A phenylalanine on a short helix near the end of the target chain offered a broad, nonpolar ring for a binder to cover. The target was isoform 2 of cilia- and flagella-associated protein 52, possibly a single domain of it, and the starting design was a 91-residue minibinder. All structures and binding outcomes here came from a model, and none from measurement.

Target sequence: MEEQVLPELDVAELELQAVIGFNGHVPNGLKCHPDQEHLIYPLGCTVLIQAINTNEQNFLHGHGNNVSCVTISKEGDYIASGQVTFMGFKADIILWDFKKRELIARLSLHKGKIEALAFSPNDLYLVSLGGPDDGSVVVWSIAKRDAICGSPAAGLNVGNATSVVFSRCRDEMFVTAGNGTIRVWELDLPNRKIWPTECQTGQMKRIVLSTGMADDDSFFYLGTTTGDILKMNPKTKLLADTGPVKDKFSLGVSALRCLKMGGLLVGSGAGLLIFCKSPSYKPIKKVQLQGGITSITLRGEGHQFFVGTEESHIYRVNFTDFKETLIATCHFEAVQDIVFPL

Starting design: GKPKPEQTLAVQLKDPKGKPVVLIIFKIRGEPTDEMEKQVLKVNKFYLRAFDISEKKRKRAEKRLEKELKKAFKKMRKSDEPIFLVDFTVN

Computed backbone of the complex, before any changes:
Amino acid sequence: MEEQVLPELDVAELELQAVIGFNGHVPNGLKCHPDQEHLIYPLGCTVLIQAINTNEQNFLHGHGNNVSCVTISKEGDYIASGQVTFMGFKADIILWDFKKRELIARLSLHKGKIEALAFSPNDLYLVSLGGPDDGSVVVWSIAKRDAICGSPAAGLNVGNATSVVFSRCRDEMFVTAGNGTIRVWELDLPNRKIWPTECQTGQMKRIVLSTGMADDDSFFYLGTTTGDILKMNPKTKLLADTGPVKDKFSLGVSALRCLKMGGLLVGSGAGLLIFCKSPSYKPIKKVQLQGGITSITLRGEGHQFFVGTEESHIYRVNFTDFKETLIATCHFEAVQDIVFPL
Amino acid sequence: GKPKPEQTLAVQLKDPKGKPVVLIIFKIRGEPTDEMEKQVLKVNKFYLRAFDISEKKRKRAEKRLEKELKKAFKKMRKSDEPIFLVDFTVN
């Protein structure tokens, strides 16, 4: 039987103070569960579930290679994770039962890498985006554990799509974005097809690193390698605004999260965490973190949120004062600085 | 006499390319004992399961790590230094 929980220590003078392991290179890999009591994130070929208050850890074993993406269903009953594999070989998506900590299904169709995953708001569908070797978008039925339909993710002679987000309000609309492609997709269940519409940005050409959908589907936002943000209208498929014009965010906008109360949490490749609003995108709140930001995940409505970095640090941040607390790091030097400050 | 000060043992587990994967931190109060060493090894064996390596390679890594932990505990008994690091790479 494979052990899912850490063995208990039974020597009183020995304390397990911390265990830190988080693959911070996985874009948006750090998730806070809707129950607001667990963090879910990749560690090598495993998906880790960590209780926030107790630090109890559960390991989801099943992937045969490193985890490349992780997402959670809206109600929190499901975790979906994807992996890399060798070129030409199928890369599994695993669907997990959150409460039972058990594998429900393996979804094997994409080759090479699962680039991104998103659940529909009704939790009935999962959309998956394959990596460069695959180049496809597939919609899955959760109930049937099988593919409904698929399509090439991008047109001829453009780069790859690298992100997918589902509509917050509609079970039949999702968005993909990447290098040279921004698409709004409509799911046509009676015909078992998905229909793309390429969005237009006019003269504003950008490579997309991150995508965020507003809670009411009014707009979606695209973080760019240039260090600015594109605001897109999903109905018109047109660019609504862009910014900042001056002082663009260094090393790109690598993470992006819309707040229900309005505005955006933005993470840069240089480690700057920002709260800002369209149309200026000037920082209203900011704090410098260690390592390029790759994940921003809300606890509930966002009074508190968590940030993951390329240095494999996990920070807890309070929205009101933007005070950060480093709660996990796998770098001994950084732990030493926190435990024994100079 | 004076009691032995609290000591911290950090075990950094790295993949074959030398990249940090897991950092595991223990506090030890009083004299470091063989029973504590065995418990520390148990915890580290659990986390070696996150590595993308064969079971054969994992078992070899466990034996090598046991030797490194034994060395670290000997040092901790002989010294009142507050922090010890075991920097371990899986082969």
């Amino acid at each position: 039987m494979e052990e899912q929980v850490l063995p208990e220590l039974d020597v009183a003078e020995l304390e397990l103070q911390a265990v830190i392991g988080f693959n911070g290179h996985v874009p948006n890999g750090l998730k806070c569960h809707p129950d607001q009591e667990h963090l879910i994130y990749p560690l090598g070929c495993t998906v880790l579930i960590q209780a926030i208050n107790t630090n109890e850890q559960n390991f989801l074993h099943g992937h045969g290679n490193n985890v490349s993406c992780v997402t959670i269903s809206k109600e929190g009953d499901y975790i979906a994770s994807g992996q890399v594999t060798f070129m030409g070989f199928k890369a599994d998506i695993i669907l997990w039962d959150f409460k039972k900590r058990e594998l429900i299904a393996r979804l094997s169709l994409h080759k090479g890498k699962i680039e991104a995953l998103a659940f529909s708001p009704n939790d009935l569908y999962l959309v998956s985006l394959g990596g460069p070797d695959d180049g496809s978008v597939v919609v899955w039925s959760i109930a049937k554990r099988d593919a409904i339909c698929g399509s090439p993710a991008a047109g001829l002679n453009v780069g790859n799509a690298t992100s997918v987000v589902f509509s917050r309000c509609r079970d039949e609309m999702f968005v993909t974005a990447g290098n040279g492609t921004i698409r709004v997709w409509e799911l046509d269940l009676p015909n078992r097809k998905i229909w793309p519409t390429e969005c237009q940005t006019g003269q504003m050409k950008r490579i997309v690193l991150s995508t965020g959908m507003a809670d009411d589907d009014s707009f979606f936002y695209l973080g760019t390698t240039t260090g600015d943000i594109l605001k897109m209208n999903p109905k018109t498929k047109l660019l609504a605004d862009t910014g900042p014009v001056k002082d663009k965010f260094s090393l790109g906008v690598s993470a992006l999260r819309c707040l229900k109360m309005g505005g955006l949490l933005v993470g840069s490749g240089a480690g700057l965490l920002i709260f800002c609003k369209s149309p200026s995108y000037k920082p209203i709140k900011k704090v410098q973190l260690q390592g390029g930001i790759t994940s921003i995940t809300l606890r509930g409505e966002g009074h508190q949120f968590f940030v993951g970095t390329e240095e494999s640090h996990i920070y807890r941040v309070n929205f009101t004062d933007f005070k950060e607390t480093l709660i996990a790091t796998c770098h001994f030097e950084a732990v030493q600085d926190i435990v024994f400050p100079l | 006499g004076k009691p032995k000060p609290e000591q911290t043992l950090a075990v950094q587990l790295k993949d074959p390319k030398g990249k940090p994967v897991v950092l595991i931190i223990f506090k030890i109060r009083g004299e470091p004992t063989d029973e504590m060493e065995k418990q520390v090894l148990k915890v580290n064996k659990f986390y070696l399961r996150a590595f993308d390596i064969s079971e054969k390679k994992r078992k070899r890594a466990e034996k090598r790590l046991e030797k490194e932990l034994k060395k670290a505990f000997k040092k901790m008994r002989k010294s009142d230094e507050p922090i010890f690091l075991v920097d371990f790479t899986v082969n």

The binder's second strand paired with the target strand running from Glu15 to Ile20. Its first helix lay along the target's N-terminal loop, while side chains from its sheet surrounded that phenylalanine, Phe332. Each candidate carried edits to the incumbent, the best design so far, and was compared with it.

The first candidate had glutamate in place of Ile24, leucine in place of Phe26, isoleucine in place of Met36 and valine in place of Phe46. Predicted affinity fell sharply. No reliable complex emerged, so the new contacts could not be read. Binder Phe26 and Met36 had both rested on target Leu14, and Phe46 had covered target Gln4 through Pro7, suggesting that several nonpolar supports were disturbed together.

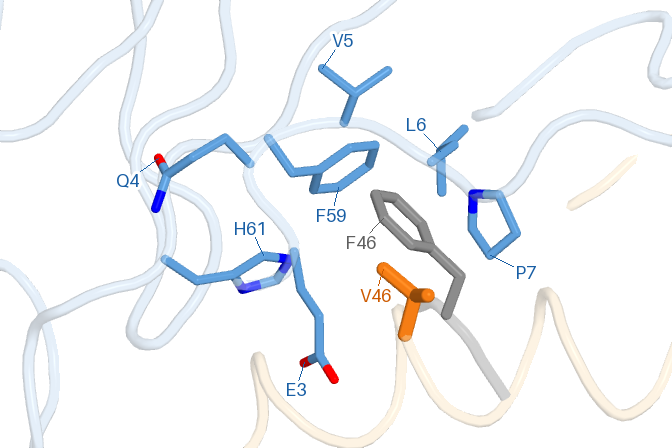
Valine (orange) in place of Phe46 (gray), with target residues including Gln4, Leu6 and Pro7 in blue. In every panel, a dashed line is a polar contact in that particular model; the text goes by what most predictions agree on, which may be fewer bonds.

Phenylalanine in place of Leu23, glutamate in place of Phe46 and arginine in place of Ile83 were predicted to weaken binding. On the second strand, Phe23 kept the backbone hydrogen bond to target Ile20 but stopped packing against Ile20 and Cys330. Glu46 made no lasting contact, and Arg83, on the third strand, lost target Phe332. Charged side chains probably suited these greasy surfaces poorly.

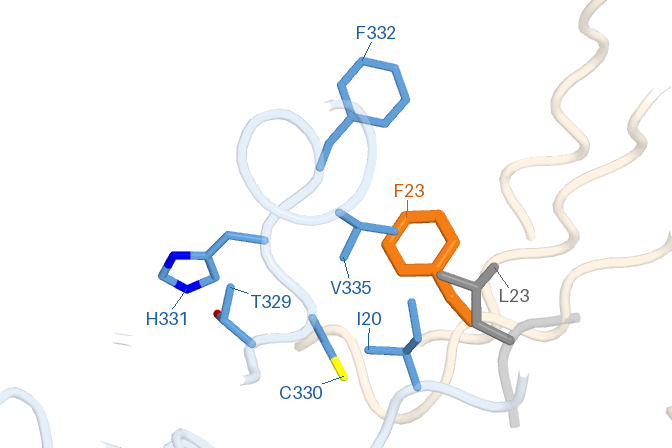
Phenylalanine in place of Leu23, beside target Ile20, Cys330, Phe332 and Val335.

Next came serine in place of Lys19, tyrosine in place of Ile25 and serine in place of Phe51, a set predicted to be neutral. Tyr25 preserved the strand pairing with target Gln17 and Ala18 and reached target Ile20 and Val335, while binder Leu23 lost its packing on Ile20. Gain and loss may have cancelled. Neither serine gripped the target.

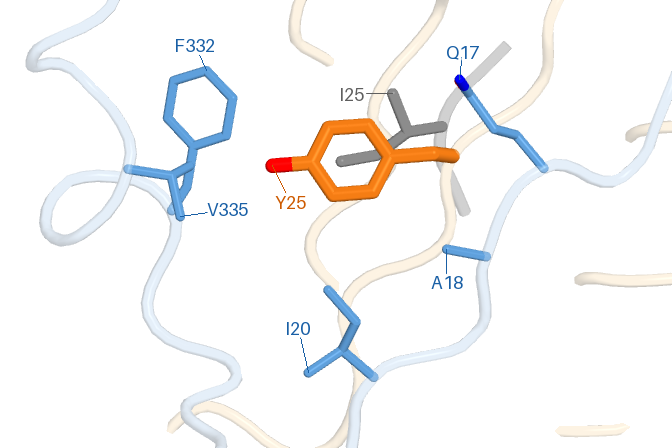
Tyrosine in place of Ile25, with target Gln17, Ala18, Ile20 and Val335.

With valine in place of Leu23 and methionine in place of Glu35, predicted affinity fell. Met35, on the first helix, still touched target Val11 and removed a like-charge approach to target Asp10. The shorter Val23, however, packed only against target Val335, giving up Ile20, Cys330 and Phe332. An underfilled pocket seemed the likelier cause.

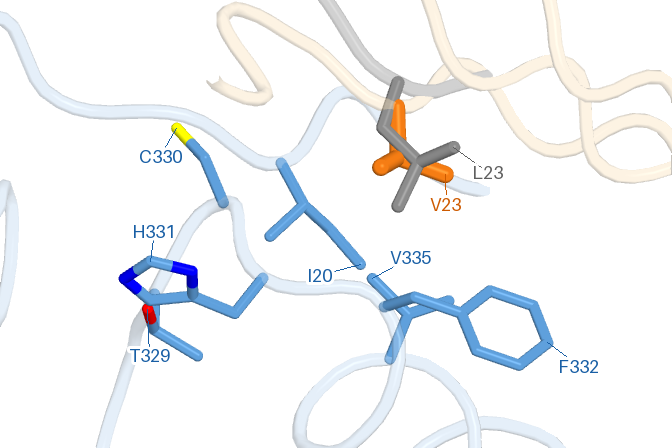
Valine in place of Leu23, among target Ile20, Cys330, Phe332 and Val335.

Phenylalanine in place of Tyr47 and asparagine in place of Ala50, both on the first helix, were predicted to strengthen binding. Phe47 retained target Leu6 and Val19 and added Leu43 and Phe59, although binder Val22 lost Leu43. Asn50 settled against target Gly44, which alanine had only grazed. Shedding the hydroxyl may have let the ring sit better among nonpolar neighbours, but the edits were not tested apart. Both were carried forward in the new incumbent.

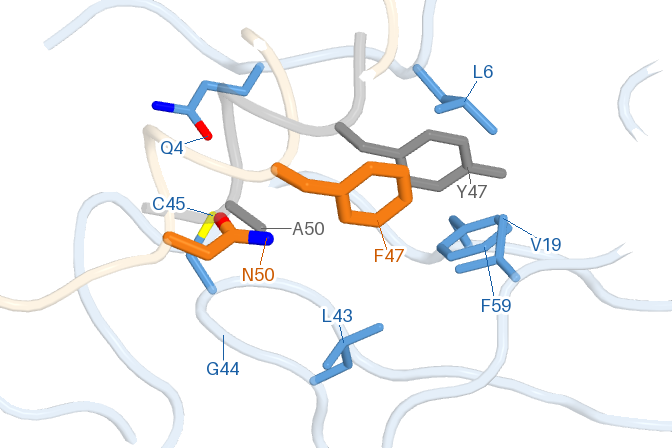
Phenylalanine in place of Tyr47 and asparagine in place of Ala50, near target Leu6, Val19, Leu43, Gly44 and Phe59.

Arginine in place of Met36 and glutamine in place of Phe46 were predicted to be deleterious. Arg36 held target Glu13 and Leu14 but lost Val11. Gln46 formed a hydrogen bond to target His61 while abandoning Gln4 through Pro7 and Thr46. The polar bond was apparently poor compensation for the ring's broad coverage.

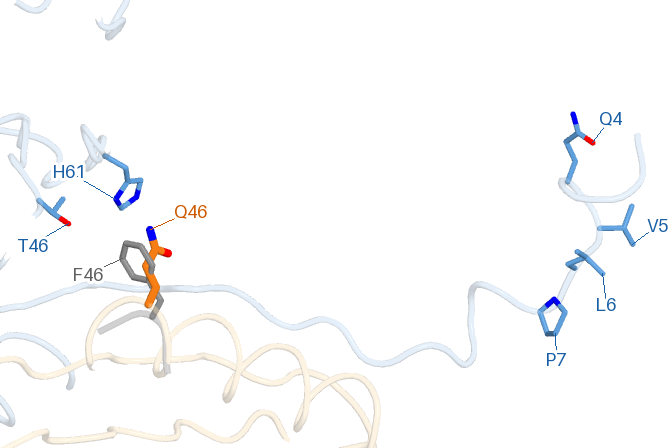
Glutamine in place of Phe46, with target Gln4 through Pro7, Thr46 and His61.

The following candidate combined tyrosine in place of Pro20, leucine in place of Val21, tryptophan in place of Ile25 and tyrosine in place of Phe46. Predicted affinity dropped steeply. Tyr46 kept most of the old ring's contacts and added hydrogen bonds. Tyr20 shifted from target Cys330 and His331 toward Leu43, Leu21 took over its former partners, and Trp25 reached target Phe332 and Phe340. Meanwhile binder Leu23 lost packing on target Ile20, and binder Phe47 lost target Leu43. The added bulk may have displaced well-seated neighbours.

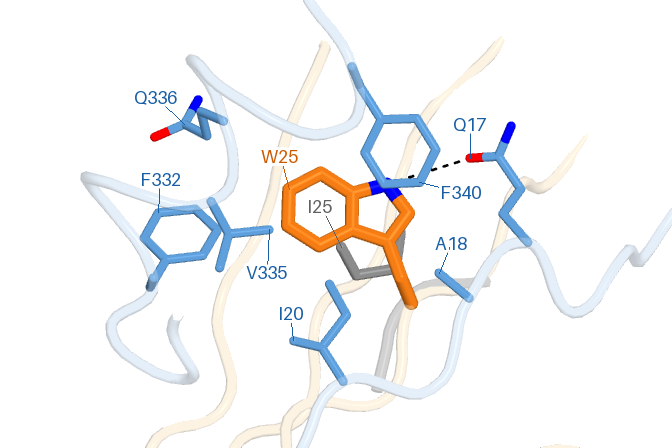
Tryptophan in place of Ile25, with target Ala18, Phe332, Val335 and Phe340.

Binding was predicted to weaken with methionine in place of Leu23, glutamine in place of Lys27, histidine in place of Arg29 and histidine in place of Lys42. Gln27 and His42 kept their predecessors' contacts. Met23 no longer packed against target Ile20 or Cys330, and His29, in the loop after the second strand, exchanged a salt bridge with target Glu15 for a hydrogen bond. Either loss could have contributed.

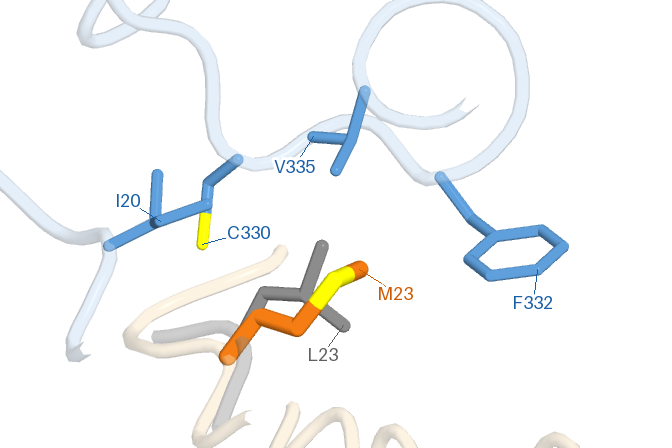
Methionine in place of Leu23, beside target Ile20, Cys330, Phe332 and Val335.

Arginine in place of Gln12, tyrosine in place of Val22, alanine in place of Gln39 and lysine in place of Leu85 were predicted to be beneficial. On the first strand, Arg12 lay against target Phe332 and hydrogen-bonded to the backbone of Cys330, whereas the glutamine had bonded to the backbone of Phe332. Tyr22 covered target Gly21 and Leu43, which valine had scarcely reached. Lys85 stayed on Phe332, plausibly through its long aliphatic stem. These gains presumably outweighed Ala39's loss of hydrogen bonds to target Asp10. All four edits entered the incumbent.

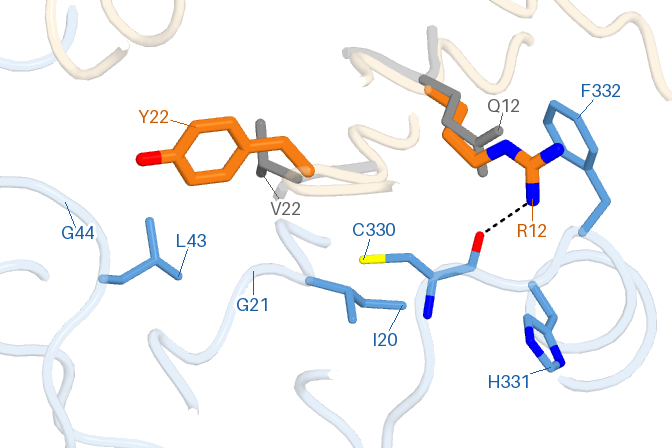
Tyrosine in place of Val22 and arginine in place of Gln12, with target Gly21, Leu43, Cys330 and Phe332.

Proline in place of Glu35 and proline in place of Phe47 were predicted to weaken binding severely. The model found no convincing arrangement of the two chains. Proline lacks the backbone hydrogen that a helix needs, so the edits probably distorted the first helix, besides removing the ring that had met target Leu6, Val19 and Leu43.

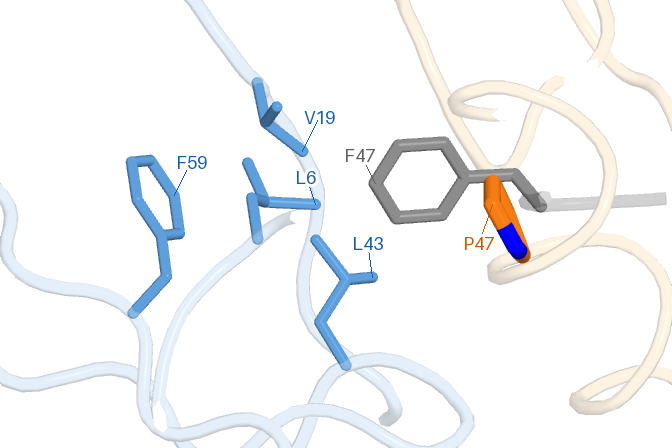
Proline in place of Phe47, near target Leu6, Val19, Leu43 and Phe59.

Another candidate carried phenylalanine in place of Val21, arginine in place of Lys27, tyrosine in place of Arg29 and arginine in place of Met36. It was predicted to be strongly deleterious. With the placement again uncertain, only the old contacts offered clues. Tyrosine could not reproduce Arg29's salt bridge to target Glu15, and position 36 now carried a charge where methionine had touched target Leu14.

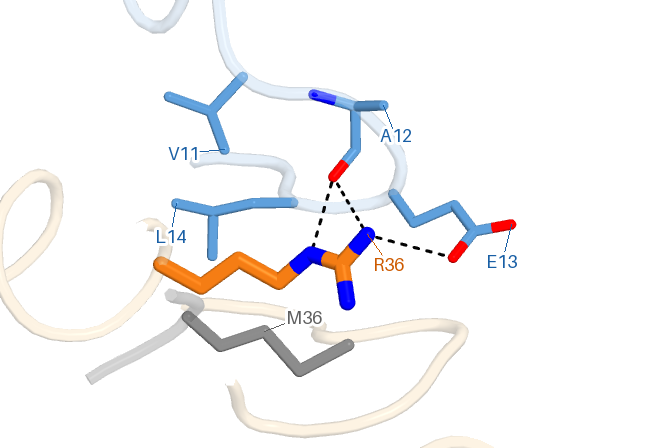
Arginine in place of Met36, alongside target Val11 through Leu14.

Glutamate in place of Pro16, valine in place of Ile28 and lysine in place of Glu35 left predicted affinity about the same, and the incumbent stayed. Binder loop position 16 remained clear of the target, and Val28 loosened its contact with target Leu14. Lys35 touched target Val11 just as glutamate had. Reversing the charge near target Asp10 brought no evident benefit in this combination.

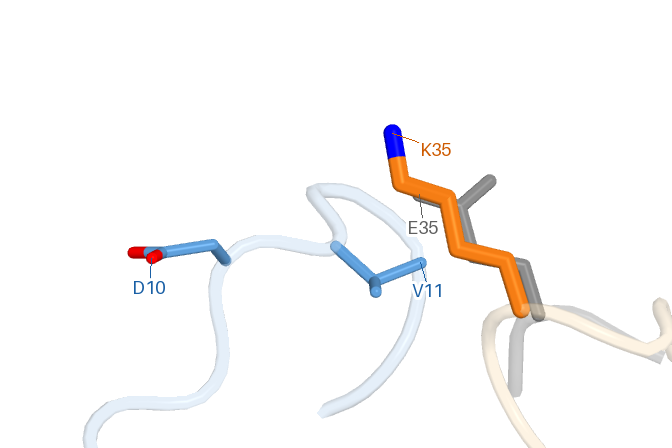
Lysine in place of Glu35, near target Asp10 and Val11.

Isoleucine in place of Phe46 and aspartate in place of Lys85 produced a large fall in predicted affinity. Ile46 kept target Leu6 and Pro7 but lost Val5, Thr46 and His61. The short, charged Asp85 left target Phe332, as did binder Ala10, and binder Arg12 lost its bond to target Cys330. Both sides of the interface appeared to loosen.

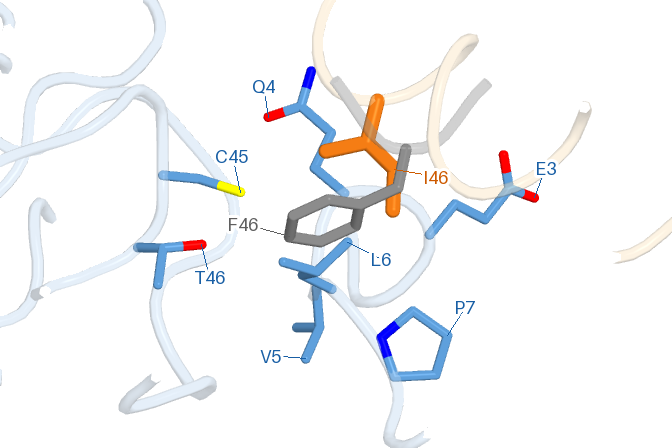
Isoleucine in place of Phe46, with target Val5, Leu6, Pro7 and Thr46.

Predicted affinity rose with lysine in place of Pro3, valine in place of Glu37 and methionine in place of Glu55. These positions, in the binder's opening loop, first helix and second helix respectively, made no persistent target contact before or after. The contacts therefore did not explain the gain, though an effect on the binder's own fold was possible. This candidate became the incumbent.

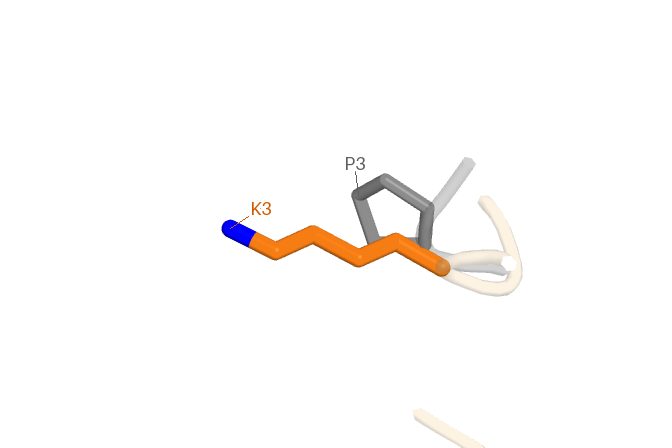
Lysine in place of Pro3, with no target residue near enough to be drawn.

Glycine in place of Tyr22, leucine in place of Phe26, leucine in place of Phe46 and leucine in place of Glu62 were predicted to weaken binding greatly. Gly22 gave up target Gly21, Leu43 and Gly44, Leu26 lost target Leu9, and Leu46 retained only target Pro7. Position 62 stayed off the interface. Removing three rings probably stripped away too much packing.

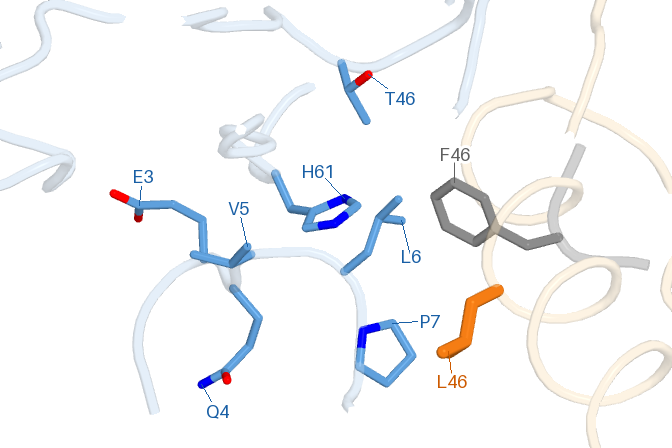
Leucine in place of Phe46, with target Gln4 through Pro7, Thr46 and His61.

For methionine in place of Thr8, asparagine in place of Tyr22, threonine in place of Ile24 and tyrosine in place of Arg49, the prediction was strongly deleterious. Met8 added target Gln17 and Thr24 kept target Val19. Asn22, however, only brushed the patch that tyrosine had covered, and Tyr49 lost the hydrogen bond to the backbone of target Glu3. Binder Ala10 and Leu23 also slipped off target Val335, suggesting a less well-seated sheet.

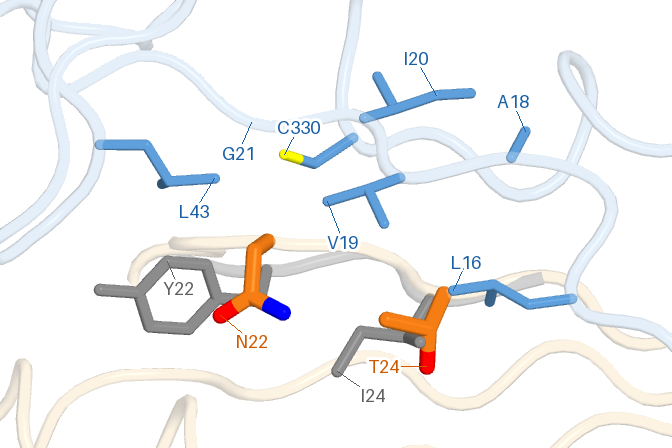
Asparagine in place of Tyr22 and threonine in place of Ile24, near target Val19, Gly21 and Leu43.

Methionine in place of Arg12, leucine in place of Phe46 and arginine in place of Lys85 lowered predicted affinity substantially. Arg85 still lay on target Phe332. Met12 packed there too but lost the hydrogen bond to target Cys330, and Leu46 reached only target Gln4 and Leu6. Leucine again seemed too small to span the surface that phenylalanine had covered.

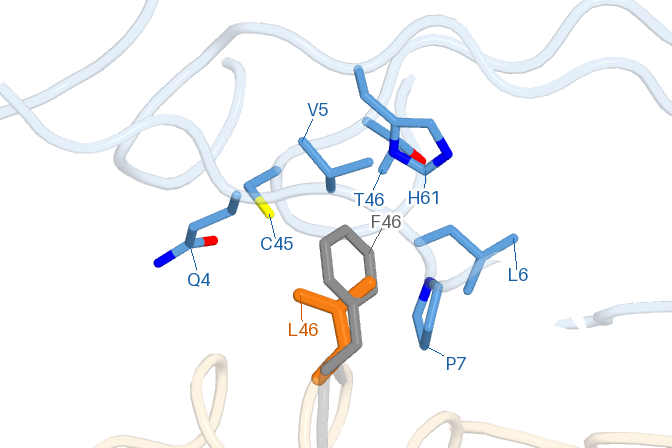
Leucine in place of Phe46, among target Gln4 through Pro7, Cys45, Thr46 and His61.

The best design overall was the incumbent that gained Lys3, Val37 and Met55, on top of Phe47, Asn50, Arg12, Tyr22, Ala39 and Lys85. Its interface was modelled with confidence, and it was predicted to bind far more strongly than the start.

Final design: GKKKPEQTLAVRLKDPKGKPVYLIIFKIRGEPTDEMVKAVLKVNKFFLRNFDISMKKRKRAEKRLEKELKKAFKKMRKSDEPIFKVDFTVN

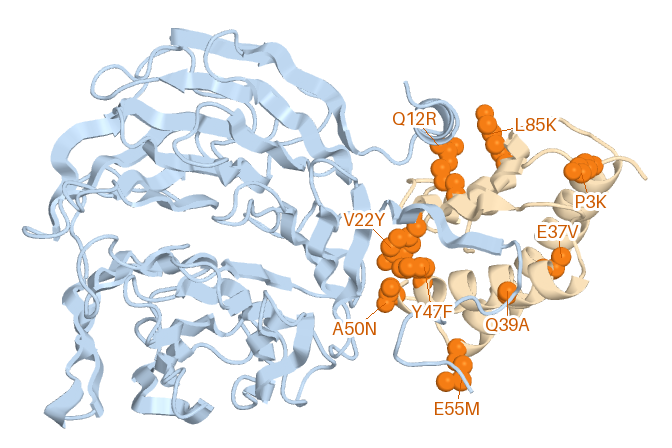
The final complex, with the target in pale blue, the binder in pale orange and side chains that differ from the start as orange spheres.

Because edits always came in groups, the preferences at single positions remained inferences. The predictions favored a binder strand paired with target Glu15 through Ile20, followed by Arg29 for a salt bridge to target Glu15. Around target Phe332 they favored leucine at binder position 23, the only residue tried there that also packed on target Ile20 and Cys330. They also favored arginine at 12 for its bond to the Cys330 backbone, and side chains with enough nonpolar length at 83 and 85.

Elsewhere the predictions favored aromatic rings: binder Phe46 across target Gln4 through Pro7 and His61, Phe47 against target Leu6, Val19 and Leu43, Tyr22 over target Gly21 and Leu43, and Phe26, together with Met36, on target Leu14. Every candidate that replaced Phe46 or Leu23 was predicted to bind less well, even when tyrosine preserved the ring at 46. The changes to avoid, on these predictions, were shrinking the rings, putting short charged side chains on nonpolar patches, crowding the paired strand with several larger residues at once and placing proline in the first helix.